Fitting a minibinder to a helical face of a histidine kinase domain

A shallow helical surface offers a binder little to bury, and polar groups that give up their water need new partners in return. This site posed both problems, mixing leucines, an isoleucine and a glycine with amides and charged side chains. The target was a signal transduction histidine kinase dimerisation/phosphoacceptor domain-containing protein from Chloroflexota. Every structure and outcome below was computed, and none rests on a binding measurement.

Target sequence: MDVTSEIDKLAKCTAELKILAQDDLQRHDLDLIAASIQKFRLNWAERLPPETITPQDRDFLVHKLRTPFNTIVGLSQPGIIEGYQGLDDTQTALYNQIYLTGLAILDYVKSIYTIL

Starting binder, 92 residues: SRKLRETAERIFKKLWKMVEEAGVDNDQLWQALDIGEAALEEGKVFFKAVHKVLNMLERASKDDPLLADVLREVKAAKKEVKELEREYKASQ

Here is the predicted structure of the unmutated complex.
Amino acid sequence: MDVTSEIDKLAKCTAELKILAQDDLQRHDLDLIAASIQKFRLNWAERLPPETITPQDRDFLVHKLRTPFNTIVGLSQPGIIEGYQGLDDTQTALYNQIYLTGLAILDYVKSIYTIL
Amino acid sequence: SRKLRETAERIFKKLWKMVEEAGVDNDQLWQALDIGEAALEEGKVFFKAVHKVLNMLERASKDDPLLADVLREVKAAKKEVKELEREYKASQ
């Protein structure tokens, strides 16, 4: 997986949603998603290869890489976005793309670090 | 408001510790707690956002007997935030 390319897709969908959003809570939540994308970019750039990391550093690195996706996935899931005022099919499609891409990146990170 | 931010910070910190101590593998609880932490870090704390996090925590904890103490605390937190919101609206 090209993680950088997939993160760029999340950022693009988030930026498009920020333009379309008319609900104040929705805009607030999109700001949190955008901030979490940036946290992940930084943590991904500073990551160590799985074969070089000590056991004690592994848990910390996994936490830093996984935690941003709790926000990204948690705020894009279908049960959560249904509460936004003025949500339309275009916005729903963008959220579904964030949700599915976020899950795919998270599953990839878990697979390369053998984490659960 | 500063009072809401301080209240939310205290509530989320207590709930974070209780969820850690419960030791339950529940992704939805951690999603809600991390959303709350992200809101605090970005300075994006207002009543609807806090209610949303607490509602997510309630939903995640309501059907697991191992989370009964967490659910009780979430319900107490929801009541406290609702009273704070009434006070805020009365002062407008």

The binder's second helix lay along target Asn70, Thr71, Gly74 and Leu75. The following loop met target His28 and Leu32, and the third helix reached target Leu25, Asp29, Ile80 and Tyr84. All mutations were in the binder, and each mutant was built from and compared with the baseline, the best design up to that point.

The first mutant changed Val45 to Leu in the loop, and predicted affinity fell. Valine had only grazed target His28, and leucine found no steady partner. Binder Asp27 gained a salt bridge to target Arg66, but binder Glu42 stopped packing against target Ala35, and binder Lys44 against target His28 and Asp31. The larger side chain may have unsettled the loop.

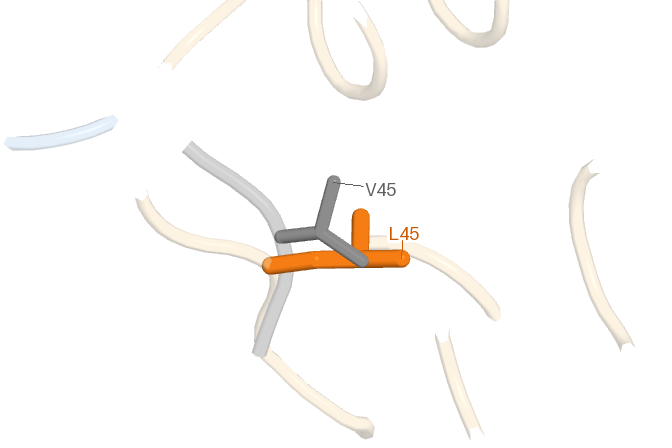
Val45 to Leu, with the old side chain gray and the new one orange; target residues, blue in these close-ups, are too distant to appear here. Throughout, dashed lines are the polar contacts of just the one model drawn; the text follows the consensus of the predictions, so the two can differ.

Combining Glu42 to Gln and Val45 to Leu in the loop with Ala49 to Glu in the third helix weakened the modelled interaction. Gln42 kept target Leu32 but lost Ala35, and binder Lys44 again lost its packing. Glu49 reached target His28 and Leu32, but brought its negative charge close to target Asp29. Repulsion was plausible, although Leu45 had already been unfavorable alone.

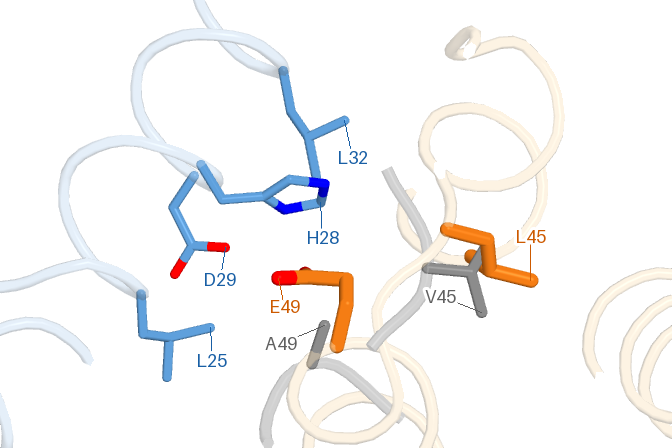
Ala49 to Glu and Val45 to Leu, with target Leu25, His28, Asp29 and Leu32.

With Trp16 to Arg in the first helix, predicted affinity rose, and this mutant became the baseline. Neither side chain made steady contact with the target, so the contacts did not explain the gain.

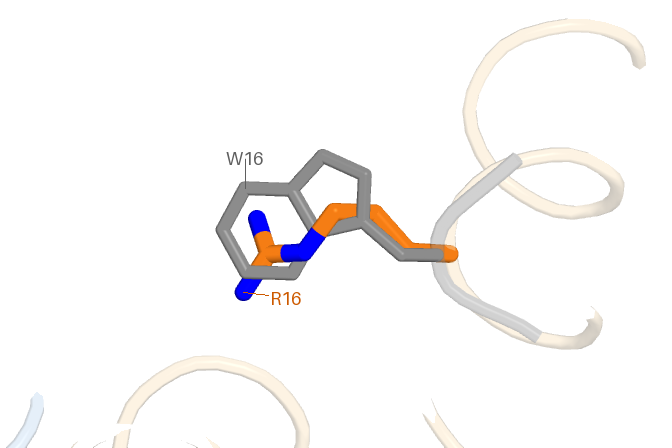
Trp16 to Arg, with no target residue near enough to draw.

Next came Gln31 to Met and Ala38 to Asn in the second helix, with Phe46 to Leu in the loop. The modelled interface improved, and all three were carried forward. Met31 gave up glutamine's hydrogen bond to target Gln77 but added Val73 to its packing on target Asn70 and Gly74, while binder Gln28 took over the bond to Gln77. Asn38 hydrogen-bonded to target Thr71. Leu46 kept target His28 but lost Leu25, and the loop shed other contacts, including the salt bridge from binder Lys44 to target Asp31. Broader nonpolar packing at position 31 may have helped, but no mutation could be credited individually.

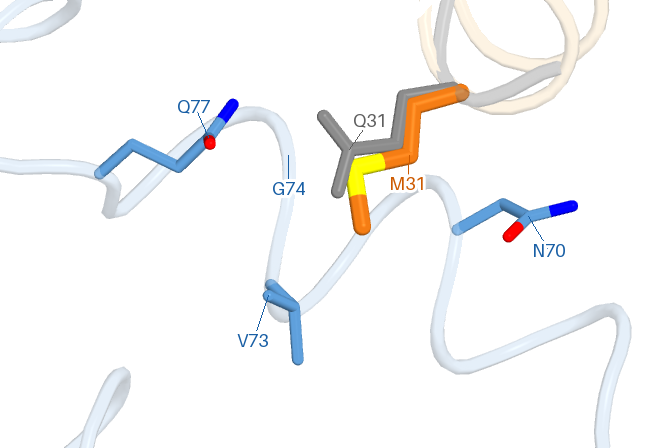
Gln31 to Met, with target Asn70, Val73, Gly74 and Gln77.

The following mutant carried Glu42 to Tyr, Ala49 to Val and Lys52 to Met, and predicted affinity fell steeply. No reliable binding arrangement emerged. In the baseline, Glu42 had rested on target Leu32 and Ala49 had skimmed target Leu25 and His28. Lys52 had formed a salt bridge to target Asp29 and hydrogen bonds to target Tyr84 and the Ile80 backbone. Methionine could not replace that charged amino group, a likely cost, though the added bulk at 42 and 49 may also have mattered.

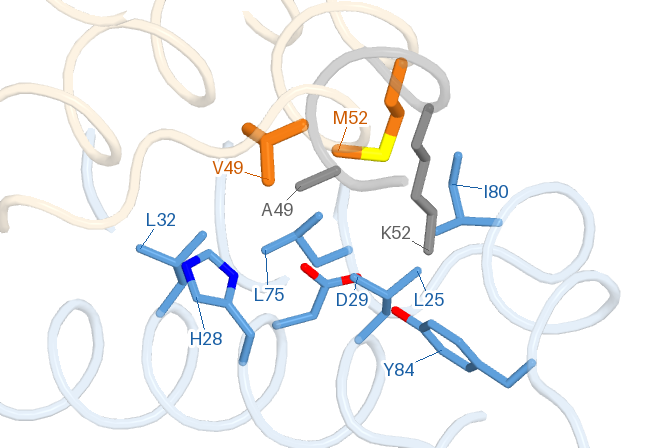
Lys52 to Met and Ala49 to Val, with target Leu25, His28, Asp29, Leu32, Leu75, Ile80 and Tyr84.

When Met31 to Leu, Leu46 to Arg and Lys48 to Ala were made together, the modelled interface deteriorated sharply. The binder shifted, and Leu31 sat on target Thr71 instead of Asn70, Val73 and Gly74. Arg46 left target His28 for Leu25 and a salt bridge with Asp23, while Ala48, in the third helix, retained little of lysine's packing on target Leu25. Binder Asp27 and Gln28 displaced Asp34 as partners of target Asn70, and the bond to target Gln77 vanished. The new polar contacts apparently did not repay the loss of the original fit.

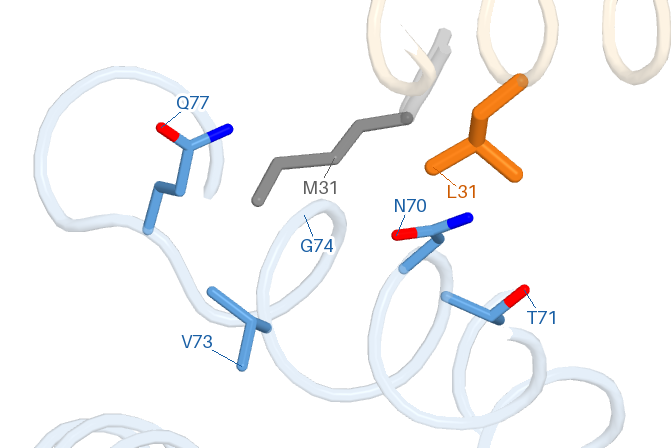
Met31 to Leu, with target Asn70, Thr71, Val73, Gly74 and Gln77.

Met31 to Tyr, paired with Asn38 back to Ala, strengthened the modelled interaction and gave a new baseline. Tyr31 covered target Asn70, Val73 and Gly74 and extended to Gln77. Because glycine has no side chain, it leaves a flat patch on a helix that an aromatic ring can plausibly cover well. Ala38 traded the hydrogen bond to target Thr71 for packing on target Leu32, so that bond seemed dispensable.

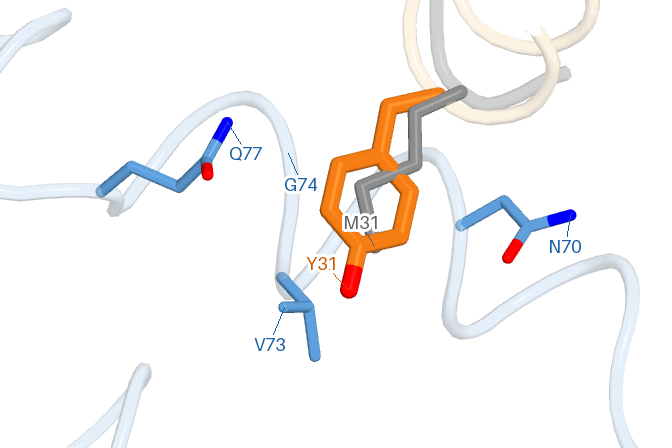
Met31 to Tyr, with target Asn70, Val73, Gly74 and Gln77.

Trp30 to Asn with Tyr31 to His, both in the second helix, lowered predicted affinity greatly. The binder could no longer be placed with confidence. Trp30 had only brushed target Asn70, whereas Tyr31 had spanned the glycine patch. Histidine's smaller, more polar ring may have covered it poorly, but removing tryptophan could also have disturbed the binder itself.

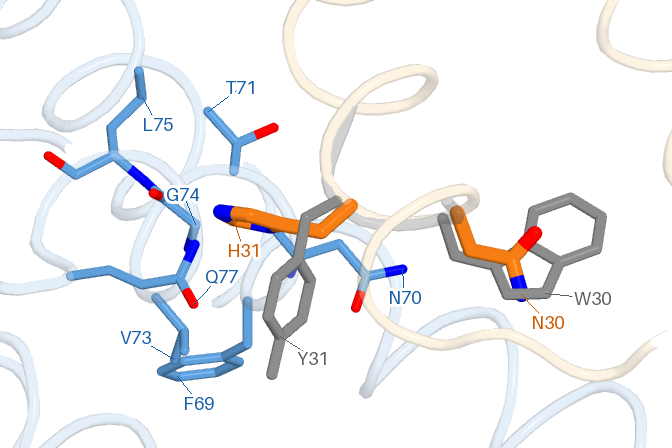
Tyr31 to His and Trp30 to Asn, overlaid on the baseline's pose, with target Phe69, Asn70, Thr71, Val73, Gly74, Leu75 and Gln77.

Tyr31 to Gln, on its own, made the modelled interaction much weaker. Glutamine kept target Asn70 and hydrogen-bonded to target Gln77, but left Val73 and Gly74 uncovered, and binder Gln28 lost its own bond to Gln77. This isolated the value of tyrosine and suggested that broad packing mattered more than a hydrogen bond from this position.

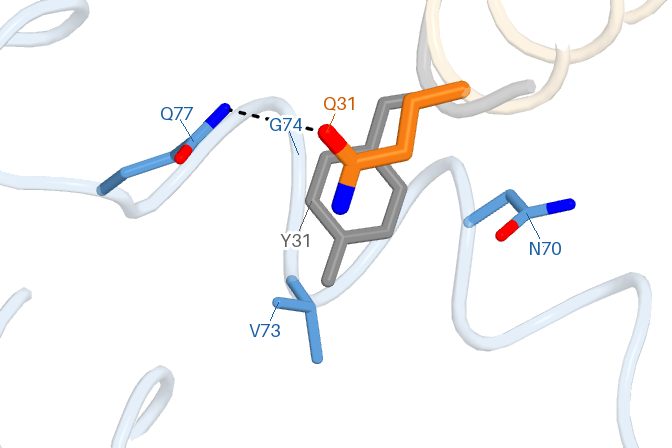
Tyr31 to Gln, with target Asn70, Val73, Gly74 and Gln77.

Another pair in the second helix, Gln28 to Ile and Ile35 to Leu, brought a large fall in predicted affinity. No dependable pose was found. Isoleucine could not supply the hydrogen bond from Gln28 to target Gln77. Ile35 had nestled against target Thr71, Gly74 and Leu75, where leucine's different branching might fit badly. Either change could have been responsible.

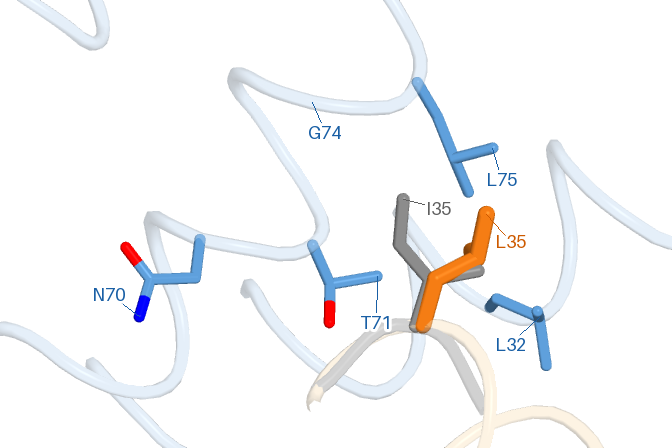
Ile35 to Leu, overlaid on the baseline's pose, with target Leu32, Asn70, Thr71, Gly74 and Leu75.

Lys44 to Ser left predicted affinity essentially unchanged, and the baseline kept lysine. By this stage Lys44 made only glancing contact with target His28. Ser44 formed a backbone hydrogen bond with that residue, so this loop side chain seemed to matter little.

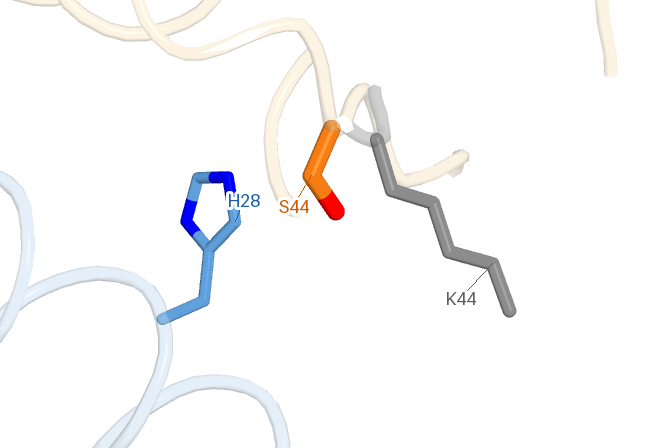
Lys44 to Ser, with target His28.

After Ala38 to Tyr and Arg59 to Glu, the modelled interface deteriorated markedly. Tyr38 left target Leu32 and packed against target Ser36, Lys39, Thr67, Pro68 and Thr71, while binder Asp34 gained target Thr67. Position 59, in the third helix, had no steady contact before or after. The extra packing thus did not explain the outcome; the ring may have crowded the interface, or the charge reversal may have acted indirectly.

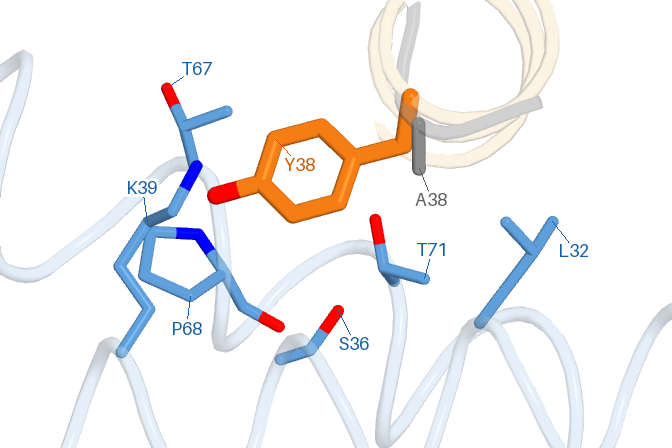
Ala38 to Tyr, with target Leu32, Ser36, Lys39, Thr67, Pro68 and Thr71.

Tyr31 to Gln was then combined with Leu46 to Thr, and predicted affinity fell. Gln31 packed on target Asn70 and Gly74 and hydrogen-bonded to Gln77, but missed Val73. Thr46 scarcely reached target His28, and binder Lys48 lost target Leu25. Binder Glu42 and Lys44 recovered their original packing, which may explain why the fall was smaller than with Gln31 alone.

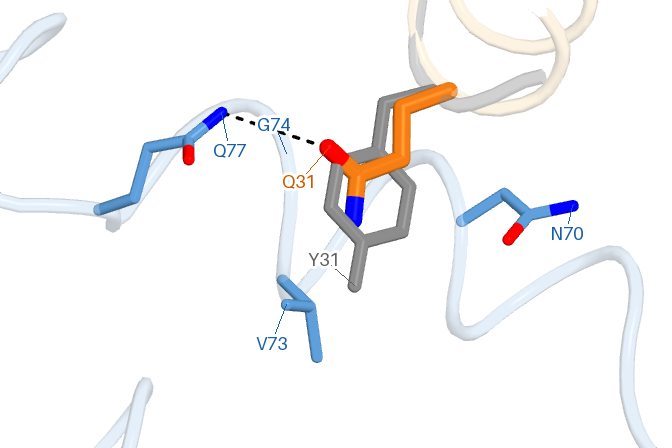
Tyr31 to Gln, with target Asn70, Val73, Gly74 and Gln77.

Changing Ala39 to Lys in the second helix weakened the modelled interaction severely. Alanine had lain just within reach of target His28 and Leu32, while lysine packed on Leu32 and formed a salt bridge with target Asp29. Those contacts looked favorable and did not account for the result. Perhaps the space was too tight, or the new charge competed with binder Lys52 for Asp29.

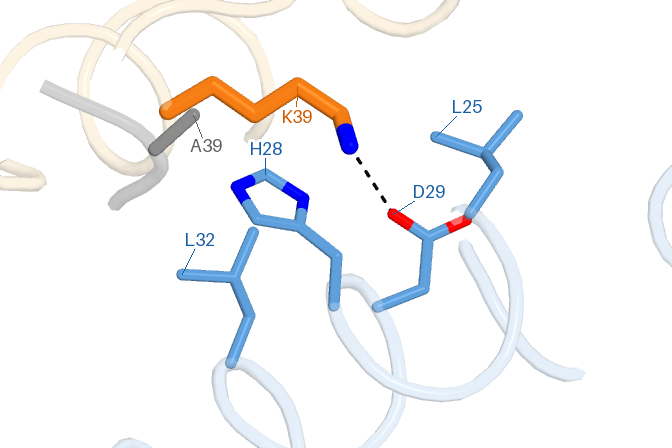
Ala39 to Lys, with target Leu25, His28, Asp29 and Leu32.

Predicted affinity dropped far with Asp34 to Gln, also in the second helix. The model yielded no trustworthy placement. Asp34 had packed against and hydrogen-bonded to target Asn70, and made a backbone hydrogen bond with target Thr71. Glutamine is longer and uncharged, so this spot probably depended on aspartate's short reach, its charge, or both.

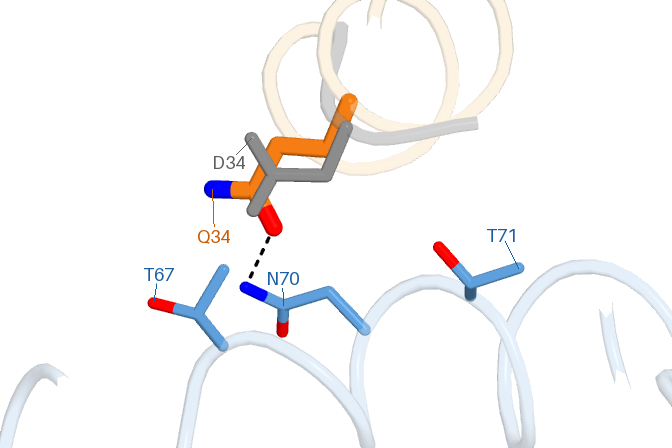
Asp34 to Gln, with target Thr67, Asn70 and Thr71.

Tyr31 to Ile, Ala39 to Lys and Leu46 to Ile together made the modelled interaction far weaker. Ile31 touched only target Asn70, suggesting that hydrophobicity without reach was not enough. Lys39 again met target Asp29 and Leu32, and Ile46 preserved the packing on target His28. Since Lys39 alone had been very costly, the isoleucines' share remained uncertain.

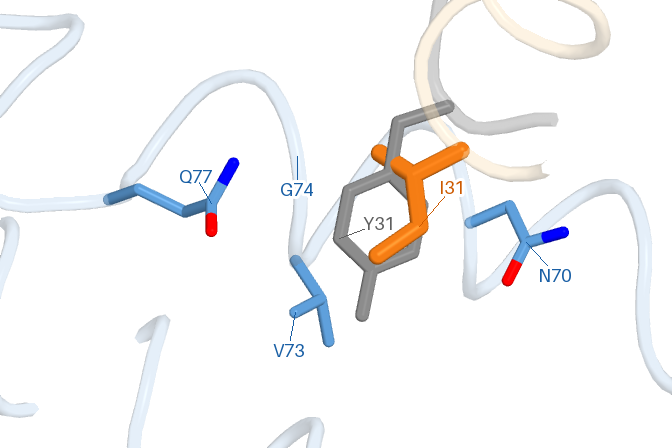
Tyr31 to Ile, with target Asn70, Val73, Gly74 and Gln77.

The best design overall was the baseline established by Met31 to Tyr and Asn38 to Ala. It differed from the start by Trp16 to Arg, Gln31 to Tyr and Phe46 to Leu. Its predicted affinity was far higher than the start's, and its interface was modelled with confidence.

Final binder: SRKLRETAERIFKKLRKMVEEAGVDNDQLWYALDIGEAALEEGKVLFKAVHKVLNMLERASKDDPLLADVLREVKAAKKEVKELEREYKASQ

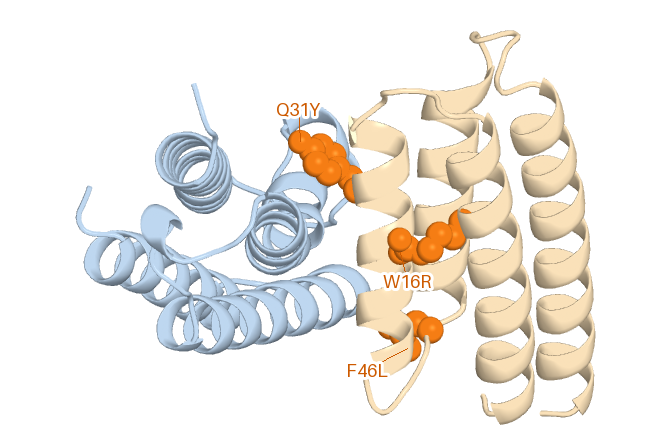
The final complex, with the target pale blue, the binder pale orange and side chains that differ from the start as orange spheres.

The predictions favored a binder anchored by its second helix. The clearest preferences were tyrosine at 31, spread over target Asn70, Val73, Gly74 and Gln77, aspartate at 34 against target Asn70 and Thr71, and alanine over lysine at 39. Support was less direct for a hydrogen-bonding Gln28 at target Gln77, Ile35 against target Gly74 and Leu75, a small residue at 38, Leu46 on target His28, Lys48 on target Leu25, and a positive Lys52 at target Asp29 and Tyr84, because these changed only in combinations. The salt bridge from binder Glu41 to target Lys39 and the packing of binder Met56 on target Ile80 persisted but went untested.

Away from the interface, the predictions preferred arginine to tryptophan at binder position 16, and in the loop they tolerated serine at 44. They disfavored shrinking the side chain at 31, replacing Val45 with leucine and, less certainly, adding bulk at 38 or an acid near target Asp29. Keeping the second helix closely seated appeared to matter more than adding salt bridges.